User: How does this 65-residue minibinder sit on its target, the DNA-binding response regulator PhoB from Nautiliaceae?

Target sequence: MITIAIIEDEEDLLELLEFTLQQNGYDAVGFTNTKKVKDFIIEENPDLLIVDRNLPGVEGSVFVKDLKQEGYEIPVIFLTAKADEDDIVEGFERGADDYITKPFKMKELLARIKAVLKRYNISASVVSYKDYHLDLNGRTLTHENIDIPLTPSEFRLLELFFKNQKRTLSRSEIMDELGSTNEKSVNVAINRLNHKIGNIIESVRGVGYKLK

Starting design: QERMTMAARLRERGATSLSPYALEYLRHFYHDGILSRAQVEDFFREAGIPFDPETARRVDAPLPQ

The two are predicted to dock like this:
Amino acid sequence: MITIAIIEDEEDLLELLEFTLQQNGYDAVGFTNTKKVKDFIIEENPDLLIVDRNLPGVEGSVFVKDLKQEGYEIPVIFLTAKADEDDIVEGFERGADDYITKPFKMKELLARIKAVLKRYNISASVVSYKDYHLDLNGRTLTHENIDIPLTPSEFRLLELFFKNQKRTLSRSEIMDELGSTNEKSVNVAINRLNHKIGNIIESVRGVGYKLK
Amino acid sequence: QERMTMAARLRERGATSLSPYALEYLRHFYHDGILSRAQVEDFFREAGIPFDPETARRVDAPLPQ
């Protein structure tokens, strides 16, 4: 499990980012300030830091610079409203591996996380079923080394099955995942996904669906 | 183990709504397909913040151009 520490003083955004990263297969832990972050680094050895530069009373890149000078070699992405050339250069001089400007799109943040982890050769979270490999971080599926493109909803549905390979998922569990109020829409979504991926999902009469 | 979960932090504060700032991020996460409707509902439930019809309407409203 890849562990990400997030330092962001806006509590509601922090909670949302923590939740969203967890939904994307990361062990995400949020901090509203830097006070306990070093203790967390020592105790849990996170794989990545996401650091807001604009923290109350603390410039986030100075905090990171001090960590690097103490010998901590953890990849860092800055969240910053500071987007001019001089601020960006300063961030990299202080130890940034990448940065993202606020307001940001989550798709971009996830892509930058993946790129930084790859650069440091930190393995992605992959769930496998037979010769299928579902990359939870990349949100991609391969079968026998061939990419199978998935829509976001198809990915979420397949992730649910891949994380529950030994049990039958009820129609209501699948409806909850899809945000649907209609069992017919579940059947349609399953059939569409199945035809795309090689019919690896089977129905269990009166119960729901499972991986074969 | 001693880490405070998202829900624990918001419940400890007694939050009754998501800030407008964070709601705008959540709306983009939802409309961009990063979070499903079920995941949005799970977020509010875990946070202890009501997902009432007014909040649902604001989440569902299309993003401005």

Model: It lies across a target helix. Binder R9 and R13 pair with that helix's acidic residues, while binder Y25, L26, F29, L35 and F43 cover a largely nonpolar patch including target L13, L16 and F19. The structures and all changes in binding are computed, and none is confirmed by measurement.

User: What does R3I do to the binder?

Model: It is predicted to bind far worse. R3 forms a salt bridge with target D27 and rests against V29 and F40. Isoleucine cannot pair charges, which may matter, but the variant has no reliable placement, so its contacts are unknown.

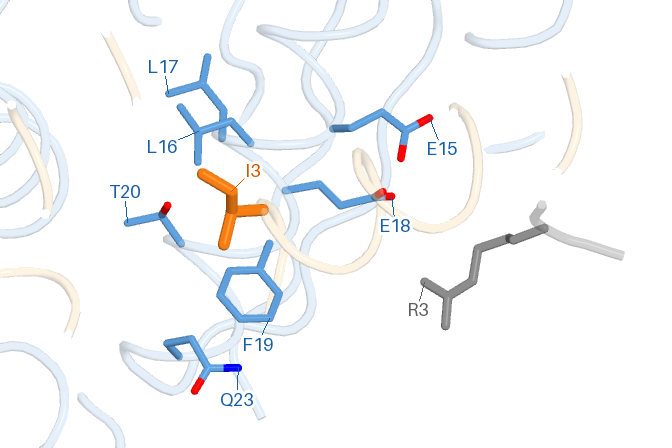
R3I laid onto the earlier design's pose near target E15, L16 and F19, with the old side chain gray, the new one orange and target residues blue. The close-ups each come from a single predicted structure, whose polar contacts are dashed; the text counts only contacts that most of the models share.

User: And D32M?

Model: Predicted affinity decreases. D32, in the binder's second helix, grazes target K105, whereas methionine makes no lasting contact. Losing a negative charge near that lysine may be the cost.

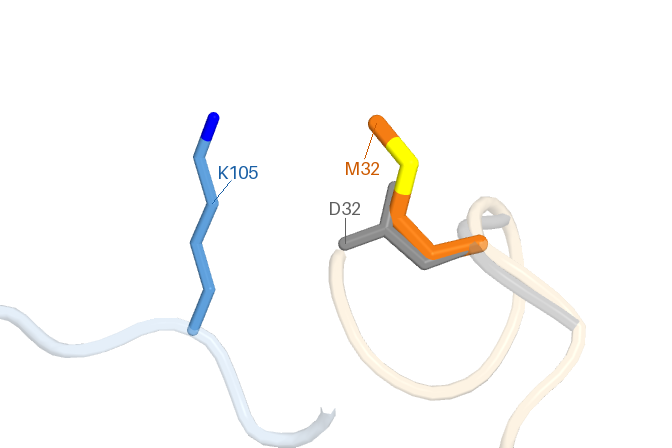
D32M beside target K105.

User: What about G33V?

Model: This edit is predicted to weaken binding. Neither residue touches the target steadily, so the contacts do not explain it. The binder loop may need a backbone shape that glycine adopts more easily.

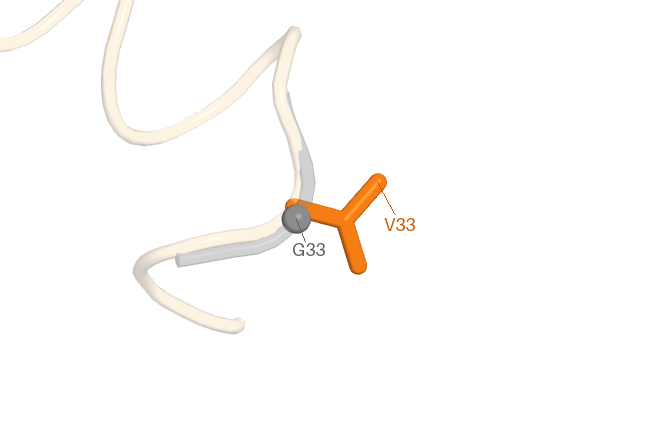
G33V, with no target residue close enough to be drawn.

User: How does E2H fare?

Model: It is predicted to bind better and joins the working design. E2 has no stable contact, but histidine lies against target K36 and F40 and hydrogen-bonds to E43. A ring and a hydrogen-bonding group probably suit this aromatic and acidic spot better than another acid.

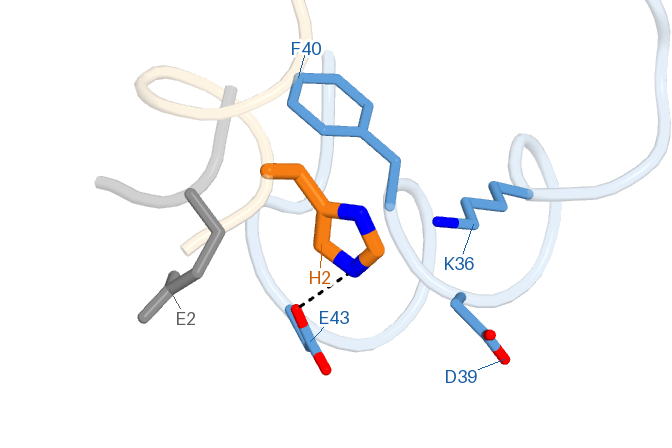
E2H with target K36, D39, F40 and E43.

User: What happens with L10K?

Model: Predicted affinity is about the same, so the leucine stays. It touches target D12 and E15, and lysine forms salt bridges with both. Meanwhile, binder H2 loses its bond to target E43 and binder R3 its pairing with target D27, perhaps cancelling the gain.

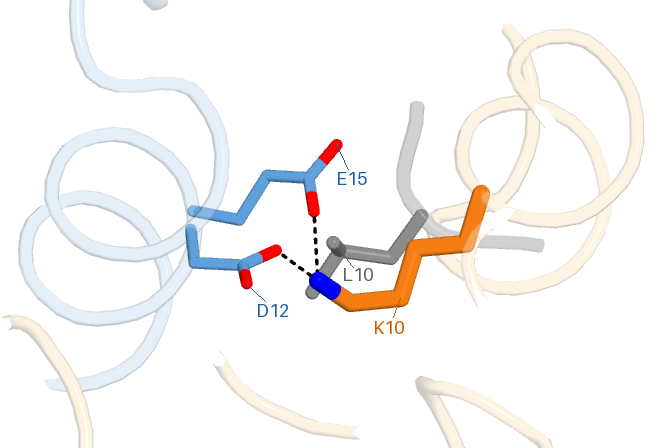
L10K with target D12 and E15.

User: And L35Y?

Model: It is predicted to weaken binding greatly. L35, in a binder loop, nestles against target F19, T20 and Q23. Tyrosine adds a hydrogen bond to T20 but loses Q23, suggesting that the larger ring fits poorly.

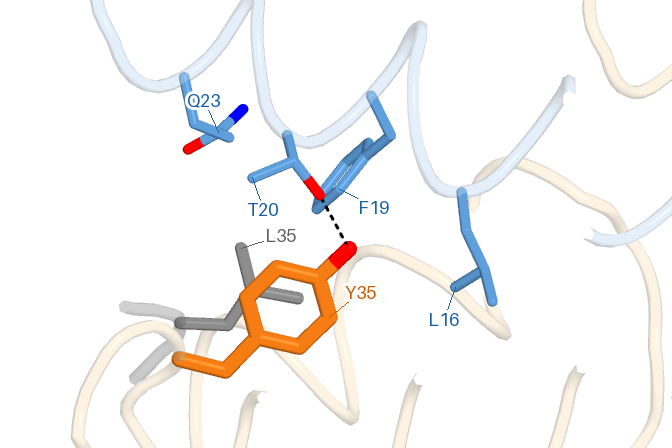
L35Y with target L16, F19, T20 and Q23.

User: What does Y25W do?

Model: Predicted affinity decreases sharply. In the binder's second helix, both rings touch target L13, P103 and F104, so the local contacts leave this unexplained. Tryptophan's bulk may shift the binder, whose M6 leaves target V29 and F31.

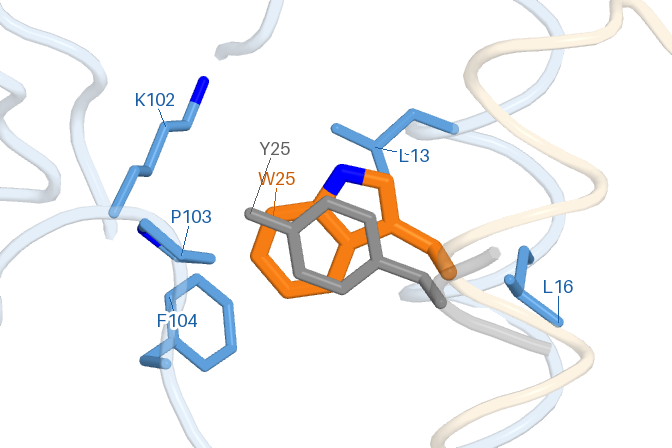
Y25W with target L13, P103 and F104.

User: What about L18I?

Model: The variant is predicted to bind worse. Either side chain leans on target D12, so that contact offers no explanation. Branching next to the backbone might alter this binder loop.

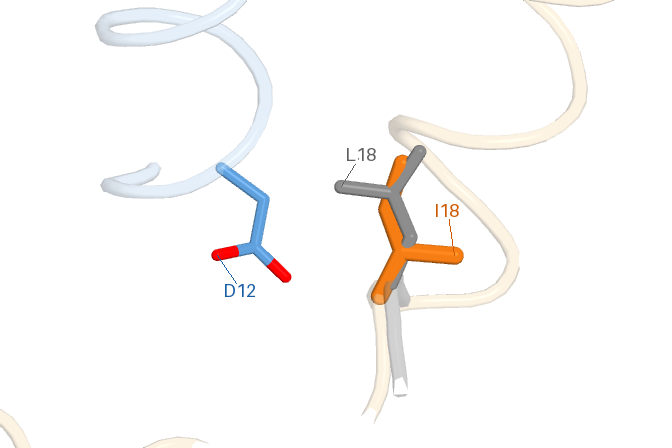
L18I beside target D12.

User: And L35A?

Model: It is predicted to bind much worse, with a position too uncertain to read contacts from. Alanine is probably too short to fill leucine's place against target F19, T20 and Q23. Together with the tyrosine result, this suggests a site sensitive to size and shape.

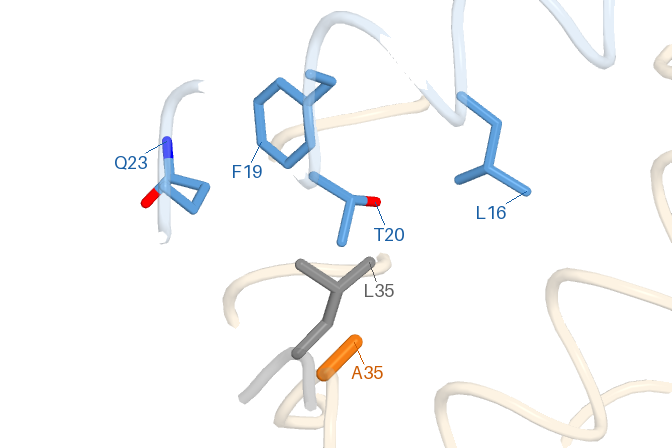
L35A with target L16, F19, T20 and Q23.

User: How does L26E fare?

Model: Predicted affinity decreases steeply, and the variant finds no dependable pose. L26, in the binder's second helix, meets target L16. Burying a charge against that leucine would probably be costly.

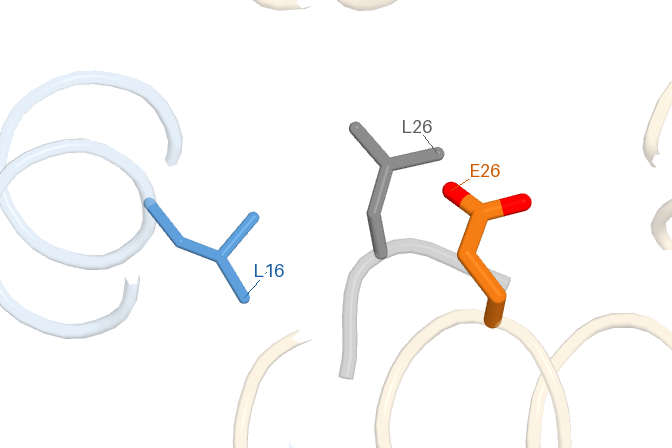
L26E beside target L16.

User: What happens with D32W?

Model: It is predicted to weaken binding. Aspartate brushes target K105 and K107, while tryptophan only brushes K105. As with methionine, the edit gives up a charge that may complement those lysines.

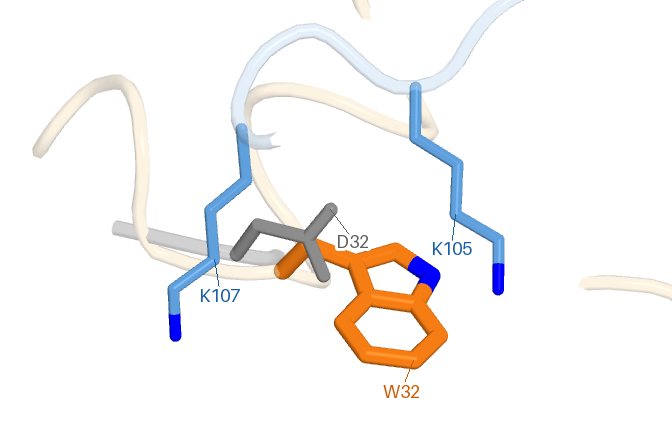
D32W with target K105 and K107.

User: And Y21E?

Model: Predicted affinity is essentially unchanged, and the working design keeps its tyrosine. That ring rests on target E10 and L13, whereas glutamate loses those contacts and puts a like charge near E10. The contacts do not explain why this is tolerated.

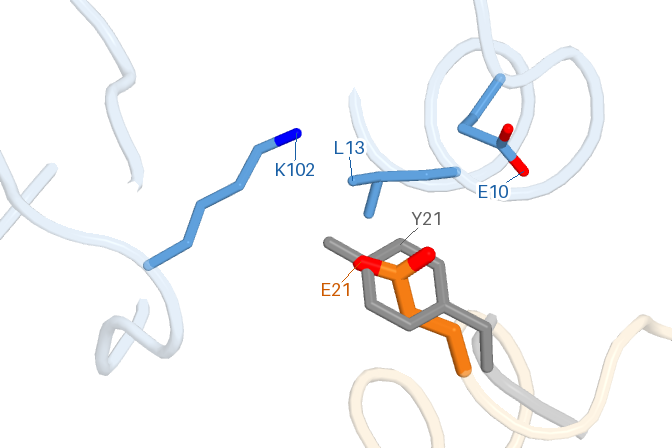
Y21E with target E10, L13 and K102.

User: What does R9Y do?

Model: It is predicted to bind worse. From the binder's first helix, R9 forms salt bridges with target E15 and E18 and touches L14. Tyrosine instead touches and hydrogen-bonds to target E11, apparently too little to replace the charge pairing.

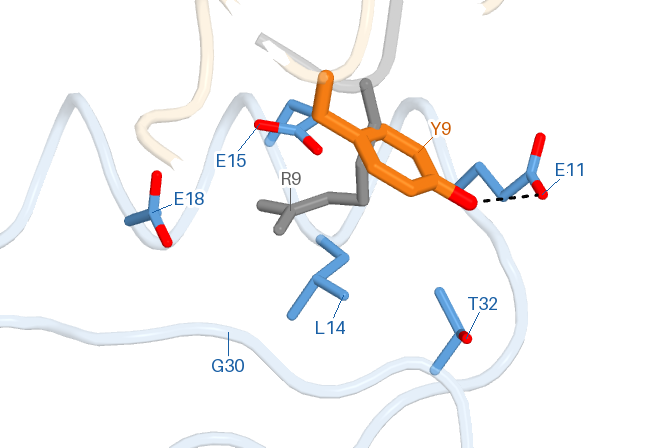
R9Y with target E11, L14, E15 and E18.

User: What about E46L?

Model: This edit is predicted to strengthen binding and is carried forward with E2H. Both residues, in the binder's third helix, contact target F19, but nonpolar leucine is probably the better partner for an aromatic ring. Binder M6 also moves from target V29 and F31 to E18 and F19.

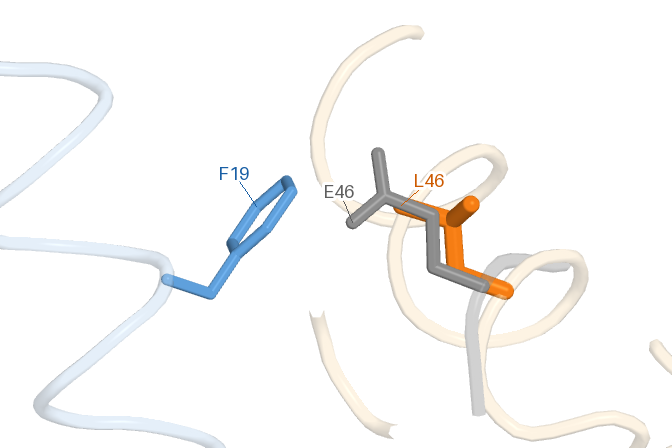
E46L beside target F19.

User: And R9N?

Model: Predicted affinity decreases. Asparagine still touches and hydrogen-bonds to target E15, but the salt bridges with E15 and E18 and the bond to G30's backbone disappear. Like tyrosine, it points to a need for positive charge here.

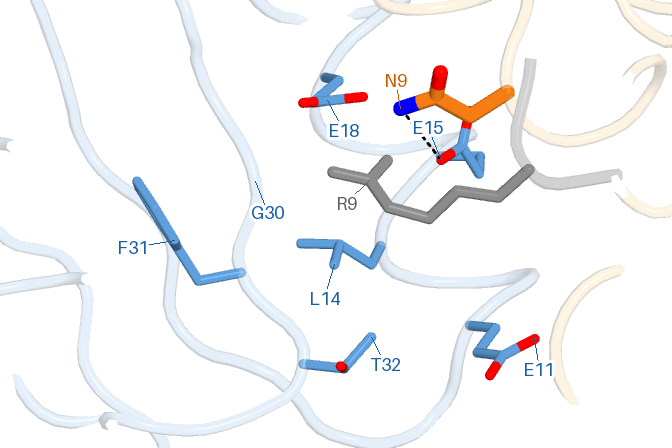
R9N with target E11, E15, E18 and G30.

User: How does L35Y fare now that E46L is present?

Model: It is again predicted to bind far worse. Tyrosine keeps target F19 and T20, reaches L16, and hydrogen-bonds to T20 and the L16 backbone, but still loses Q23. The added bonds apparently cannot make up for leucine's fit.

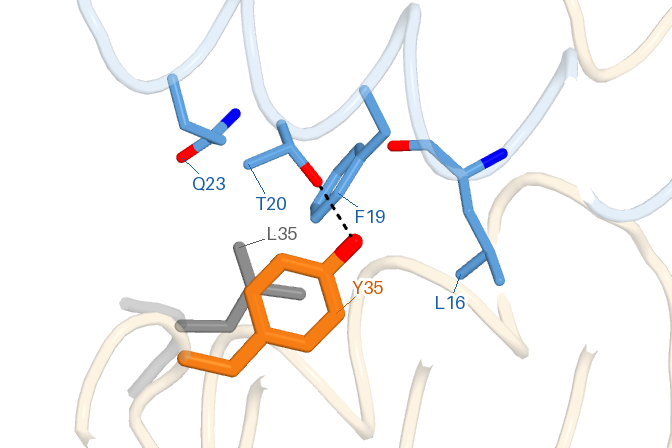
L35Y with target L16, F19, T20 and Q23.

User: What happens with D32I?

Model: The edit is predicted to weaken binding. In this working design, D32 forms a salt bridge with target K105. Isoleucine trades it for contact and a backbone hydrogen bond with target K107. Every nonpolar replacement tried here does worse, which suggests that the charge matters.

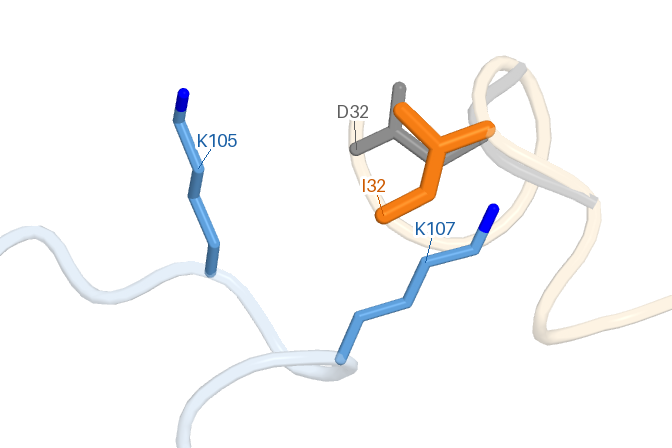
D32I with target K105 and K107.

User: Which design comes out best overall?

Model: The one carrying E2H+E46L, which is predicted to bind better than the start and has a confidently modelled interface.

Final design: QHRMTMAARLRERGATSLSPYALEYLRHFYHDGILSRAQVEDFFRLAGIPFDPETARRVDAPLPQ

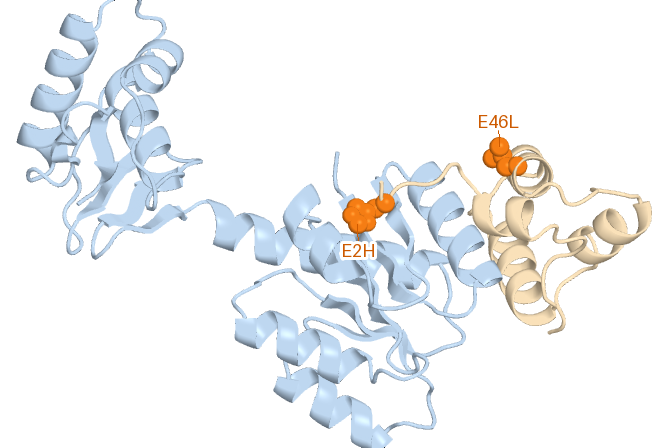
The whole final complex, with the target pale blue, the binder pale orange and the side chains that differ from the start as orange spheres.

User: So what does this target want from a binder?

Model: The predictions favor a closely fitted nonpolar center. That means leucine at binder positions 26, 35 and 46, against target L16, F19 and T20, and tyrosine at binder position 25, against target L13, P103 and F104. Binder F29 and F43 also line this patch, but no trial tests them.

Around it, they favor complementary polar groups: binder R9 for target E15 and E18, R3 for target D27, D32 for target K105, and H2 for target F40 and E43. Binder positions 10 and 21 tolerate the edits tried, with no predicted gain.

They disfavor an acid at binder position 26, tyrosine or alanine at 35, tryptophan at 25, and removing the charges at 3, 9 or 32. They also count against beta-branched replacements for binder L18 and G33 in the loops.